Minibinder mutants against a Saprospirales DUF3887 domain-containing protein

Target, the DUF3887 domain-containing protein: MKALISLGLLFLIASPRAMSQKTPDELIRDFFALYEENKPAEAIDLLYSTNSEEWLEQIQDNINQVKSKFQDLQQIVGTYYGHEKLNDADLGSCFKTIIYLVKYDRQPIRFIFQYYKPQKDWRLYGFSYDDNILDDHEELLKQKLVE

Starting binder: MLTVESEDRPGGRRVFHVVIERDGVTHEVVLTRFERDGEPLVAPFYFRHDARTGRPMPREYPPVSDPRTDEDVVALAREIARAN

The two are predicted to dock like this:
Amino acid sequence: MKALISLGLLFLIASPRAMSQKTPDELIRDFFALYEENKPAEAIDLLYSTNSEEWLEQIQDNINQVKSKFQDLQQIVGTYYGHEKLNDADLGSCFKTIIYLVKYDRQPIRFIFQYYKPQKDWRLYGFSYDDNILDDHEELLKQKLVE
Amino acid sequence: MLTVESEDRPGGRRVFHVVIERDGVTHEVVLTRFERDGEPLVAPFYFRHDARTGRPMPREYPPVSDPRTDEDVVALAREIARAN
């Protein structure tokens, strides 16, 4: 039954299309909510869930590796203690890069989320994390000491 | 040191695990070769492990067209590792 499959189709008559789509900030909030529930693999699945099923099937092995590495992160840098949005940048109205500082017991880690909106819905374009913000911050301080 | 392992997957996909150890850093590239609209594509995901710090650094790359042979896929993995 098309109406049952499409609770969203039922709402097409009664609901604005904008209410069926989450913003990048809302998607990232949901990601961290799952992470805080100690569900890192599900958090990764949520991030990639904005992509088409055909694409997800083709890169399933790659996503499984992301989950495996992400689950290992806390063994390396310690217990997760929270996060803080650092900045974001738009490229027009259809591409957004968002940077978070994620707090762990032994060090912070920079998370970078990239989202693309080719039509009405945002899709995850890229996800990465690194400790380069520590190197960048140290470099900035060294420049100030020389000047 | 270069290690290459690969395996066929359902749906005509082939998955490559390329591991390059250089200067105390392990560069791991997981690549999936597949077809989209009759065109061969490769989706690379990069992982970095620094033995001194132990930090993984995943990075997703856009799919790349035209790596038709297994050697082409491995060459792409080496280029990604060299650039990181």
């Amino acid at each position: 039954m098309k109406a049952l499959i499409s609770l969203g189709l039922l709402f097409l008559i009664a609901s604005p299309r904008a209410m069926s789509q989450k913003t990048p900030d809302e998607l990232i909030r949901d990601f961290f909510a799952l992470y805080e529930e100690n569900k890192p693999a599900e958090a990764i699945d949520l991030l990639y869930s904005t992509n088409s099923e055909e694409w997800l099937e083709q890169i399933q092995d790659n996503i499984n590796q992301v989950k495996s590495k992400f689950q290992d992160l806390q063994q390396i840098v310690g217990t997760y203690y929270g996060h803080e949005k650092l900045n974001d940048a738009d490229l027009g109205s259809c591409f957004k890069t968002i940077i978070y500082l994620v707090k762990y017991d032994r060090q912070p880690i920079r998370f970078i989320f990239q989202y693309y909106k080719p039509q009405k819905d945002w899709r995850l374009y890229g996800f990465s994390y690194d400790d380069n913000i520590l190197d960048d911050h140290e470099e900035l301080l060294k420049q100030k000491l020389v000047e | 040191m270069l290690t290459v392992e690969s395996e066929d997957r359902p749906g005509g996909r082939r998955v490559f695990h390329v591991v390059i150890e250089r200067d105390g850093v392990t560069h791991e590239v997981v690549l999936t070769r597949f077809e989209r609209d009759g065109e061969p594509l490769v989706a690379p995901f990069y992982f970095r492990h620094d033995a001194r710090t132990g930090r993984p650094m995943p990075r997703e790359y856009p799919p790349v067209s035209d790596p038709r042979t297994d050697e082409d896929v491995v060459a792409l993995a080496r280029e990604i590792a060299r650039a990181n």

All structures and outcomes here come from computed predictions, and no affinity was measured.

Mutant 1. Arg9Lys + Glu28Asp + Ala43Pro was predicted to be very harmful relative to the starting design, the first baseline. Binder Arg9 and Glu28 had formed salt bridges with target Asp61 and Lys69, and Ala43 had a backbone hydrogen bond to target Asn62. The mutant could not be placed reliably. Shorter side chains may have strained the salt bridges, and proline lacks a backbone NH to donate, but these effects were not separated.

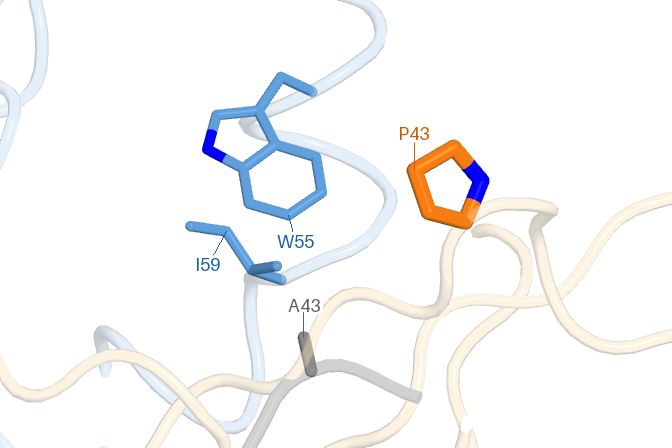
Ala43Pro laid onto the baseline pose near target Trp55 and Ile59, with the old side chain gray, the new one orange and target residues blue. Throughout, dashed lines are the polar contacts of just the one model drawn; a bond that most other predictions lack is treated as absent in the text.

Mutant 2. Val30Thr + Phe34Tyr was predicted to do great harm, and the baseline stayed. On the binder's third strand, Val30 had touched target Gln65 and made a backbone hydrogen bond with target Asn62, while Phe34 lay against target Trp55 and Gln58. Both mutations introduced a hydroxyl, which can be costly to bury, but no dependable pose emerged to show whether either was responsible.

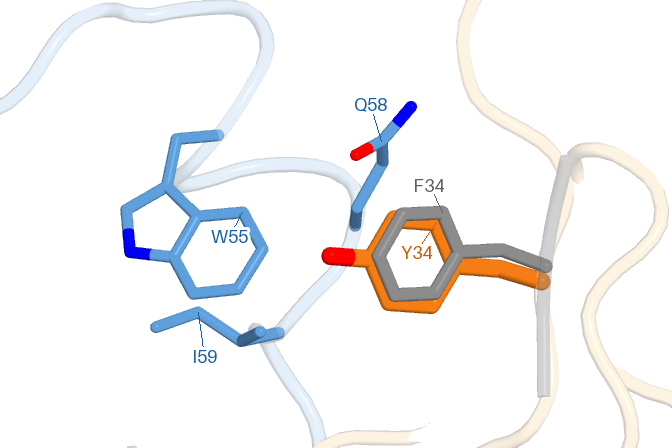
Phe34Tyr overlaid on the baseline pose, with target Trp55, Gln58 and Ile59.

Mutant 3. Phe47Gln + Met57Leu was predicted to be harmful and was dropped. Binder Phe47, on the fourth strand, had covered Gln65, Val66 and Lys69 of a target helix, and Met57 had rested on target Asp130. The mutant's placement was uncertain. A polar amide would probably cover that helix less well than an aromatic ring, though Leu57 may also have contributed.

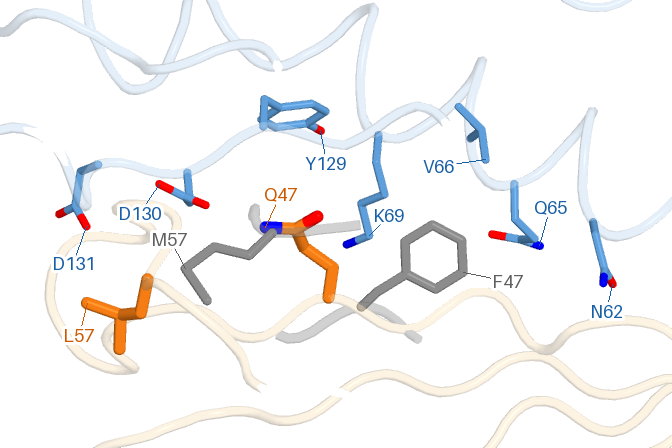
Phe47Gln + Met57Leu, with target Gln65, Val66, Lys69 and Asp130.

Mutant 4. Arg55Gln + Met57Tyr, on the binder's fifth strand, was predicted to be helpful and became the baseline. Binder Arg55 had touched target Gln107 and formed a salt bridge with target Asp131; Gln55 lay against target Ile76 instead. Tyr57 kept methionine's contact with target Asp130 and added Tyr129. Binder Pro56 traded target Leu73 for Lys69, and binder Glu60 gained packing against target Tyr48. The extra packing may have outweighed the lost salt bridge, but neither mutation could be credited alone.

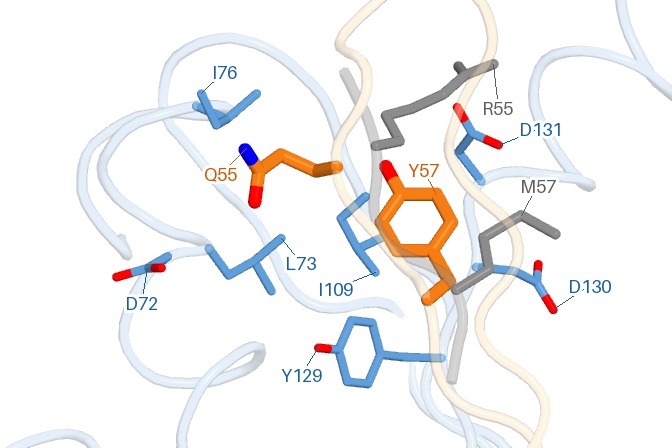
Arg55Gln + Met57Tyr, with target Ile76, Tyr129, Asp130 and Asp131.

Mutant 5. Arg13His + Tyr57His + Arg59Met was predicted to be severely harmful and was not kept. Binder Arg13 had lain along target Gln58 and paired with target Asp61. Tyr57 had contacted target Tyr129 and Asp130, whereas Arg59 only grazed target Phe127 and Ser128. No trustworthy complex was obtained. Histidine is shorter than arginine and mostly neutral, so loss of the Asp61 salt bridge was one plausible cause.

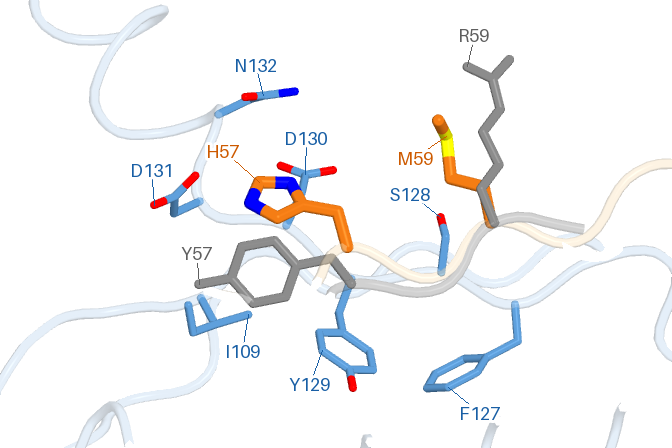
Tyr57His + Arg59Met, with target Phe127, Ser128, Tyr129 and Asp130.

Mutant 6. Phe34Ala was predicted to harm the design, so the baseline stood. The binder's ring had touched both Trp55 and Gln58 of the target, and alanine reached only Gln58. Binder Arg36 picked up target Trp55 but also came near the like-charged target Arg123, while binder Pro62 gained target Tyr125. These new contacts apparently did not make up for the lost aromatic packing.

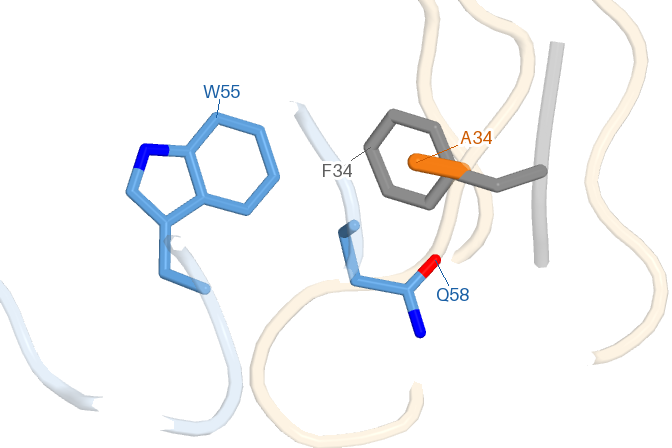
Phe34Ala, with target Trp55 and Gln58.

Mutant 7. Thr32His was predicted to be very harmful on its own and was discarded. Binder Thr32, on the third strand, had hydrogen-bonded to target Asn62, and with histidine there the binder had no well-defined placement. The bulkier ring probably could not reproduce the hydroxyl's bond in the space available.

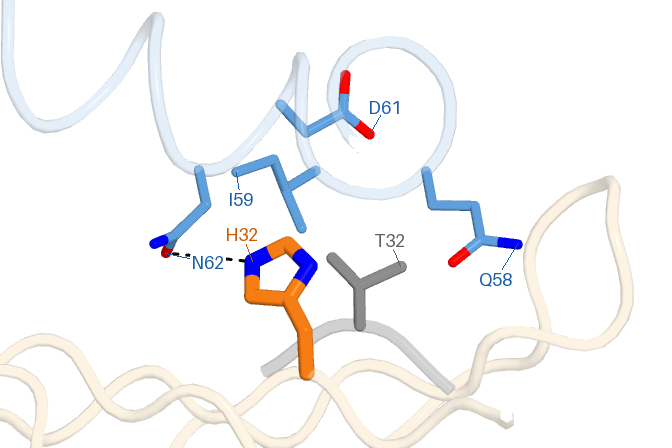
Thr32His, with target Gln58, Ile59, Asp61 and Asn62.

Mutant 8. Arg59Glu was predicted to be harmless but no improvement, leaving the baseline unchanged. Binder Arg59 had only brushed target Phe127 and Ser128, and glutamate made no lasting contact. Neighbouring binder Glu60 also lost its packing against target Tyr48. Tolerance of a charge reversal suggested that side chain 59 contributed little in this baseline.

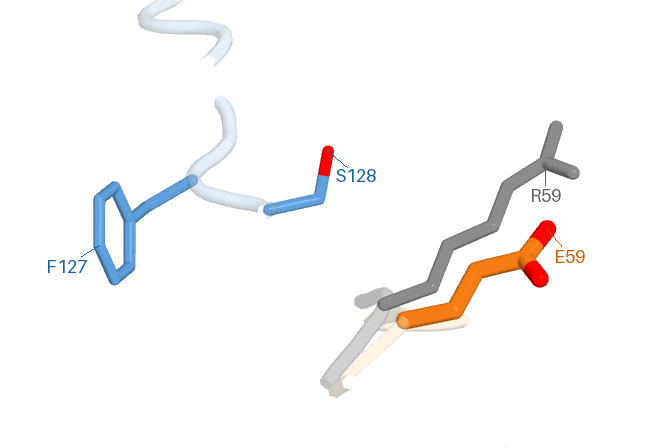
Arg59Glu, with target Phe127 and Ser128.

Mutant 9. For Pro56Phe, the prediction was strongly harmful, and proline stayed. In the baseline, binder Pro56 sat against target Lys69; the mutant gave no credible pose. Proline is compact and restricts the backbone, so phenylalanine may have crowded the site or loosened the local shape of the fifth strand.

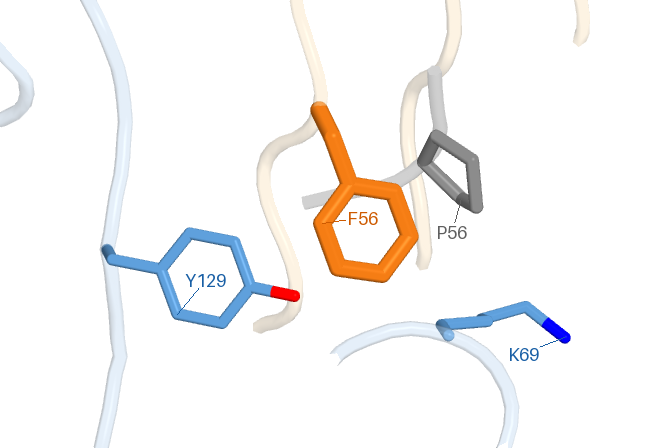
Pro56Phe overlaid on the baseline pose, with target Lys69 and Tyr129.

Mutant 10. Pro58Phe was predicted to be very helpful and was adopted as the baseline. Binder Pro58 had touched target Val66 and Tyr129. Phenylalanine kept both, added target Phe127 and Ser128, and formed a backbone-to-backbone hydrogen bond with Tyr129. Binder Arg13 gained a hydrogen bond to the backbone of target Gln58, and binder Gln55 gained one to target Asp131. Binder Pro56 moved from target Lys69 to Leu73, and Tyr57 let go of target Tyr129. Replacing proline probably freed an NH for strand pairing, while the ring filled the space between the target's helix and strand.

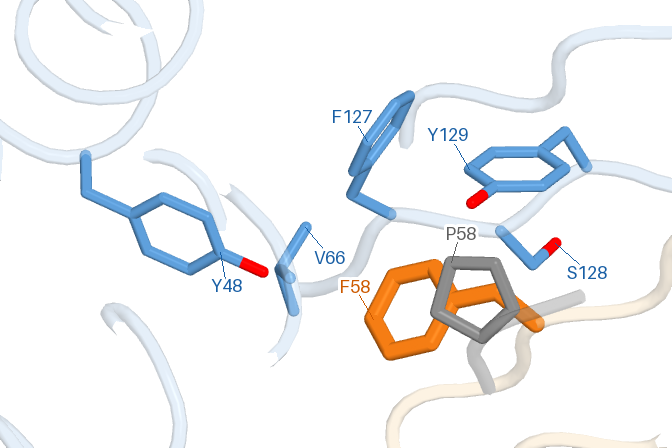
Pro58Phe, with target Val66, Phe127, Ser128 and Tyr129.

Mutant 11. Arg13Ala + Glu28Tyr was predicted to be highly harmful and was set aside. Binder Arg13 had formed a salt bridge with target Asp61 and hydrogen bonds to the backbone of target Glu57 and Gln58. Binder Glu28 had bonded to target Gln65 and paired with target Lys69. The mutant found no reliable position, plausibly because two charged anchors along one helix were removed together.

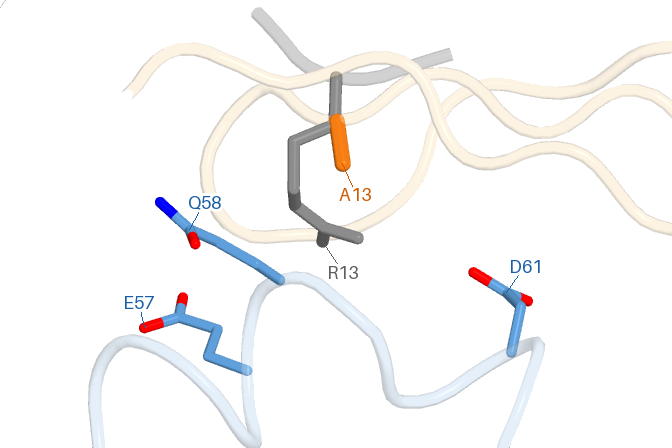
Arg13Ala overlaid on the baseline pose, with target Glu57, Gln58 and Asp61.

Mutant 12. His49Phe + Tyr57Met + Glu60Gln was predicted to help, and all three mutations entered the baseline. Binder His49 had made no persistent contact, whereas Phe49 reached target Ile76, as binder Pro56 now did too. Met57, the starting residue, touched target Asp130 just as tyrosine had. Gln60 retained glutamate's contacts with target Tyr48 and its backbone pairing with target Phe127. It lost another bond to the Phe127 backbone, but gained one to the backbone of target Tyr125 and touched target Gly126. Hydrophobic cover for Ile76 and an amide able to donate hydrogen bonds were both plausible benefits, though neither was isolated.

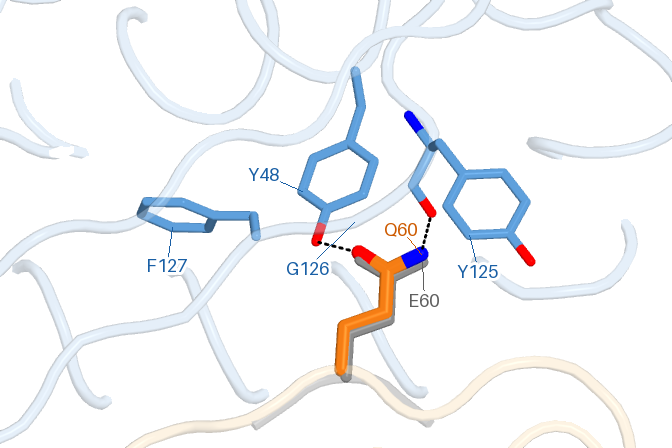
Glu60Gln, with target Tyr48, Tyr125, Gly126 and Phe127.

Mutant 13. Val30Ala + Phe58Ile was predicted to be very harmful, and the baseline held. Binder Ala30 scarcely reached target Asn62 and Gln65, and valine's backbone bond to Asn62 was gone. Binder Ile58 kept target Val66 and the pairing with Tyr129, and added Lys69, but lost Phe127 and Ser128. Binder Phe45 also left target Tyr48. Two smaller side chains probably left the interface underfilled, and the strand hydrogen bond was not enough to compensate.

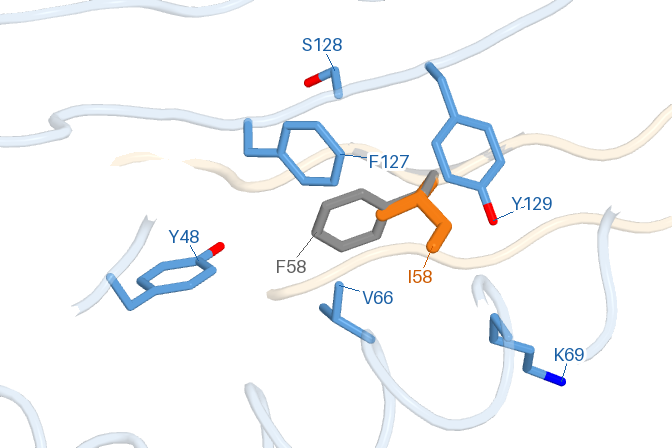
Phe58Ile, with target Val66, Lys69, Phe127, Ser128 and Tyr129.

Mutant 14. Gln55Arg was predicted to make no real difference, so glutamine remained. Both binder residues lay against target Asp131, and arginine restored the original salt bridge. An ion pair at a loop may gain little over its interactions with water, which would explain why either residue served.

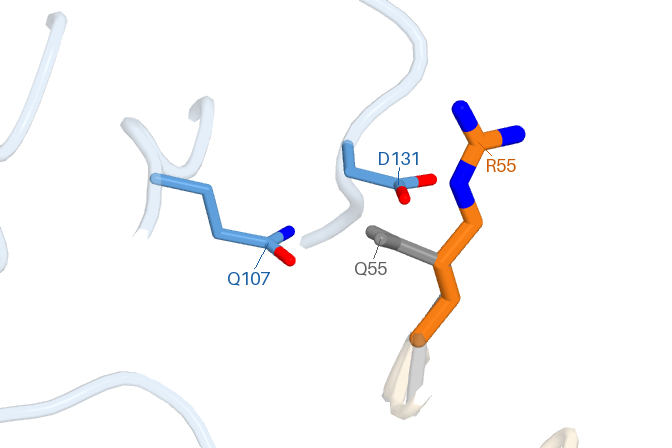
Gln55Arg, with target Gln107 and Asp131.

Mutant 15. Val30Phe was predicted to be harmless, without displacing the baseline. The binder's new ring kept target Asn62 and Gln65 and extended to Asp61, but the backbone bond to Asn62 disappeared. So did the hydrogen bonds from binder Arg13 to target Glu57 and from binder Glu28 to target Gln65. Added packing may have roughly balanced these losses.

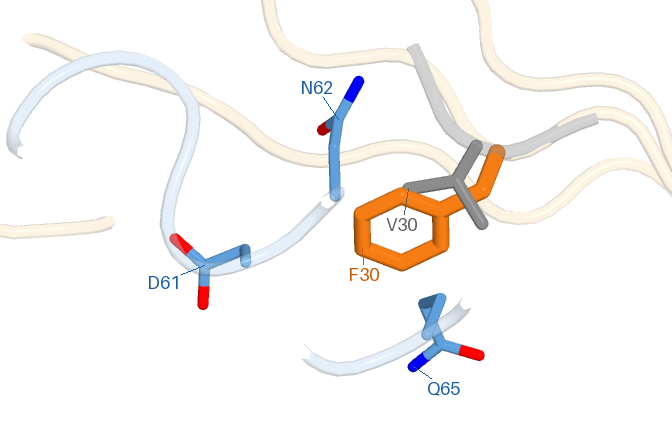
Val30Phe, with target Asp61, Asn62 and Gln65.

Mutant 16. Pro56Gly + Phe58Tyr was predicted to do severe harm and was not carried forward. Binder Pro56 had nestled among target Leu73, Ile76, Val77 and Ile109, whereas glycine only skimmed target Asp130 and Asp131. Binder Tyr58 kept phenylalanine's contacts and added a hydrogen bond to target Tyr48. The backbone bond of binder Gln60 shifted from target Phe127 to Ser128. Emptying the hydrophobic patch seemed the likelier cause, although a cost from the tyrosine hydroxyl could not be excluded.

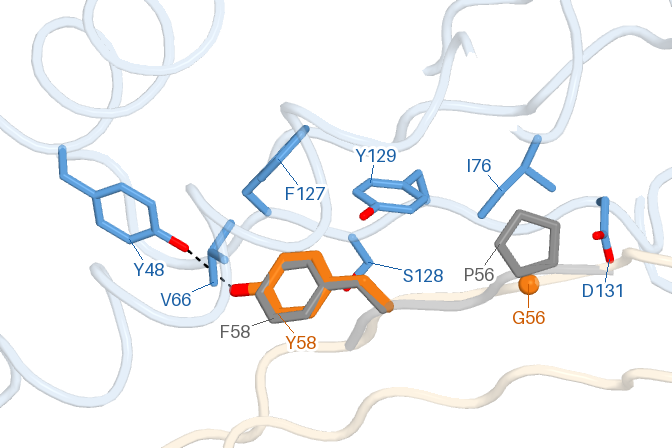
Pro56Gly + Phe58Tyr, with target Tyr48, Val66, Ile76, Phe127, Tyr129 and Asp131.

Mutant 17. Val30Leu was predicted to be neutral, and valine was retained. Binder Leu30 preserved the packing against target Asn62 and Gln65 and the backbone bond to Asn62, and also reached Asp61. As with phenylalanine, extra bulk was accommodated without benefit, perhaps because this polar helix face offers little hydrophobic surface to bury.

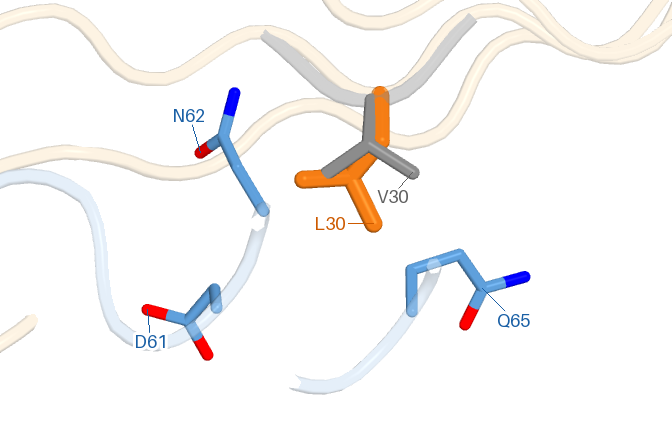
Val30Leu, with target Asp61, Asn62 and Gln65.

The best design was mutant 12, which carried His49Phe + Arg55Gln + Pro58Phe + Glu60Gln relative to the start. It was predicted to be far better than the starting binder, and its interface was modelled with confidence.

Final binder: MLTVESEDRPGGRRVFHVVIERDGVTHEVVLTRFERDGEPLVAPFYFRFDARTGQPMFRQYPPVSDPRTDEDVVALAREIARAN

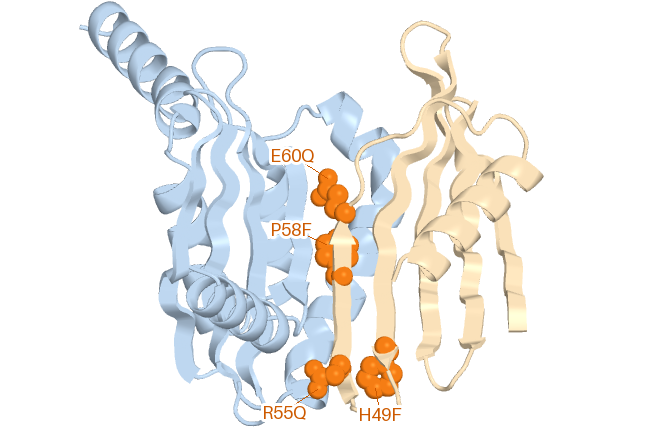
The final complex, with the target pale blue, the binder pale orange and side chains that differ from the start as orange spheres.

The predictions favored a binder that paired its fifth strand with target Phe127 and Tyr129 while covering the neighbouring helical surface. Phenylalanine at binder position 58 gave the clearest single gain, combining backbone pairing with a ring against target Val66 and Phe127. Compact Pro56 suited the hydrophobic patch of target Leu73, Ile76, Val77 and Ile109. Binder Phe49 on target Ile76 and Gln60 beside target Tyr48 were favored as part of a group.

Along the helical surface, the favored designs kept aromatic rings at binder positions 34, 45 and 47, and a small hydrogen-bonding threonine at 32 facing target Asn62. They also kept binder Arg9 and Arg13 opposite target Asp61, and binder Glu28 opposite target Lys69, although these charges were only changed in combinations. Binder position 30 accepted valine, leucine or phenylalanine, 55 accepted glutamine or arginine, and 59 tolerated a charge reversal when tested.

The predictions argued against histidine at binder position 32, alanine at 34 and phenylalanine at 56. With less certainty about the individual mutations, they also disfavored removing the charged anchors, placing proline at 43, making 47 polar, or shrinking the side chains at 30, 56 and 58.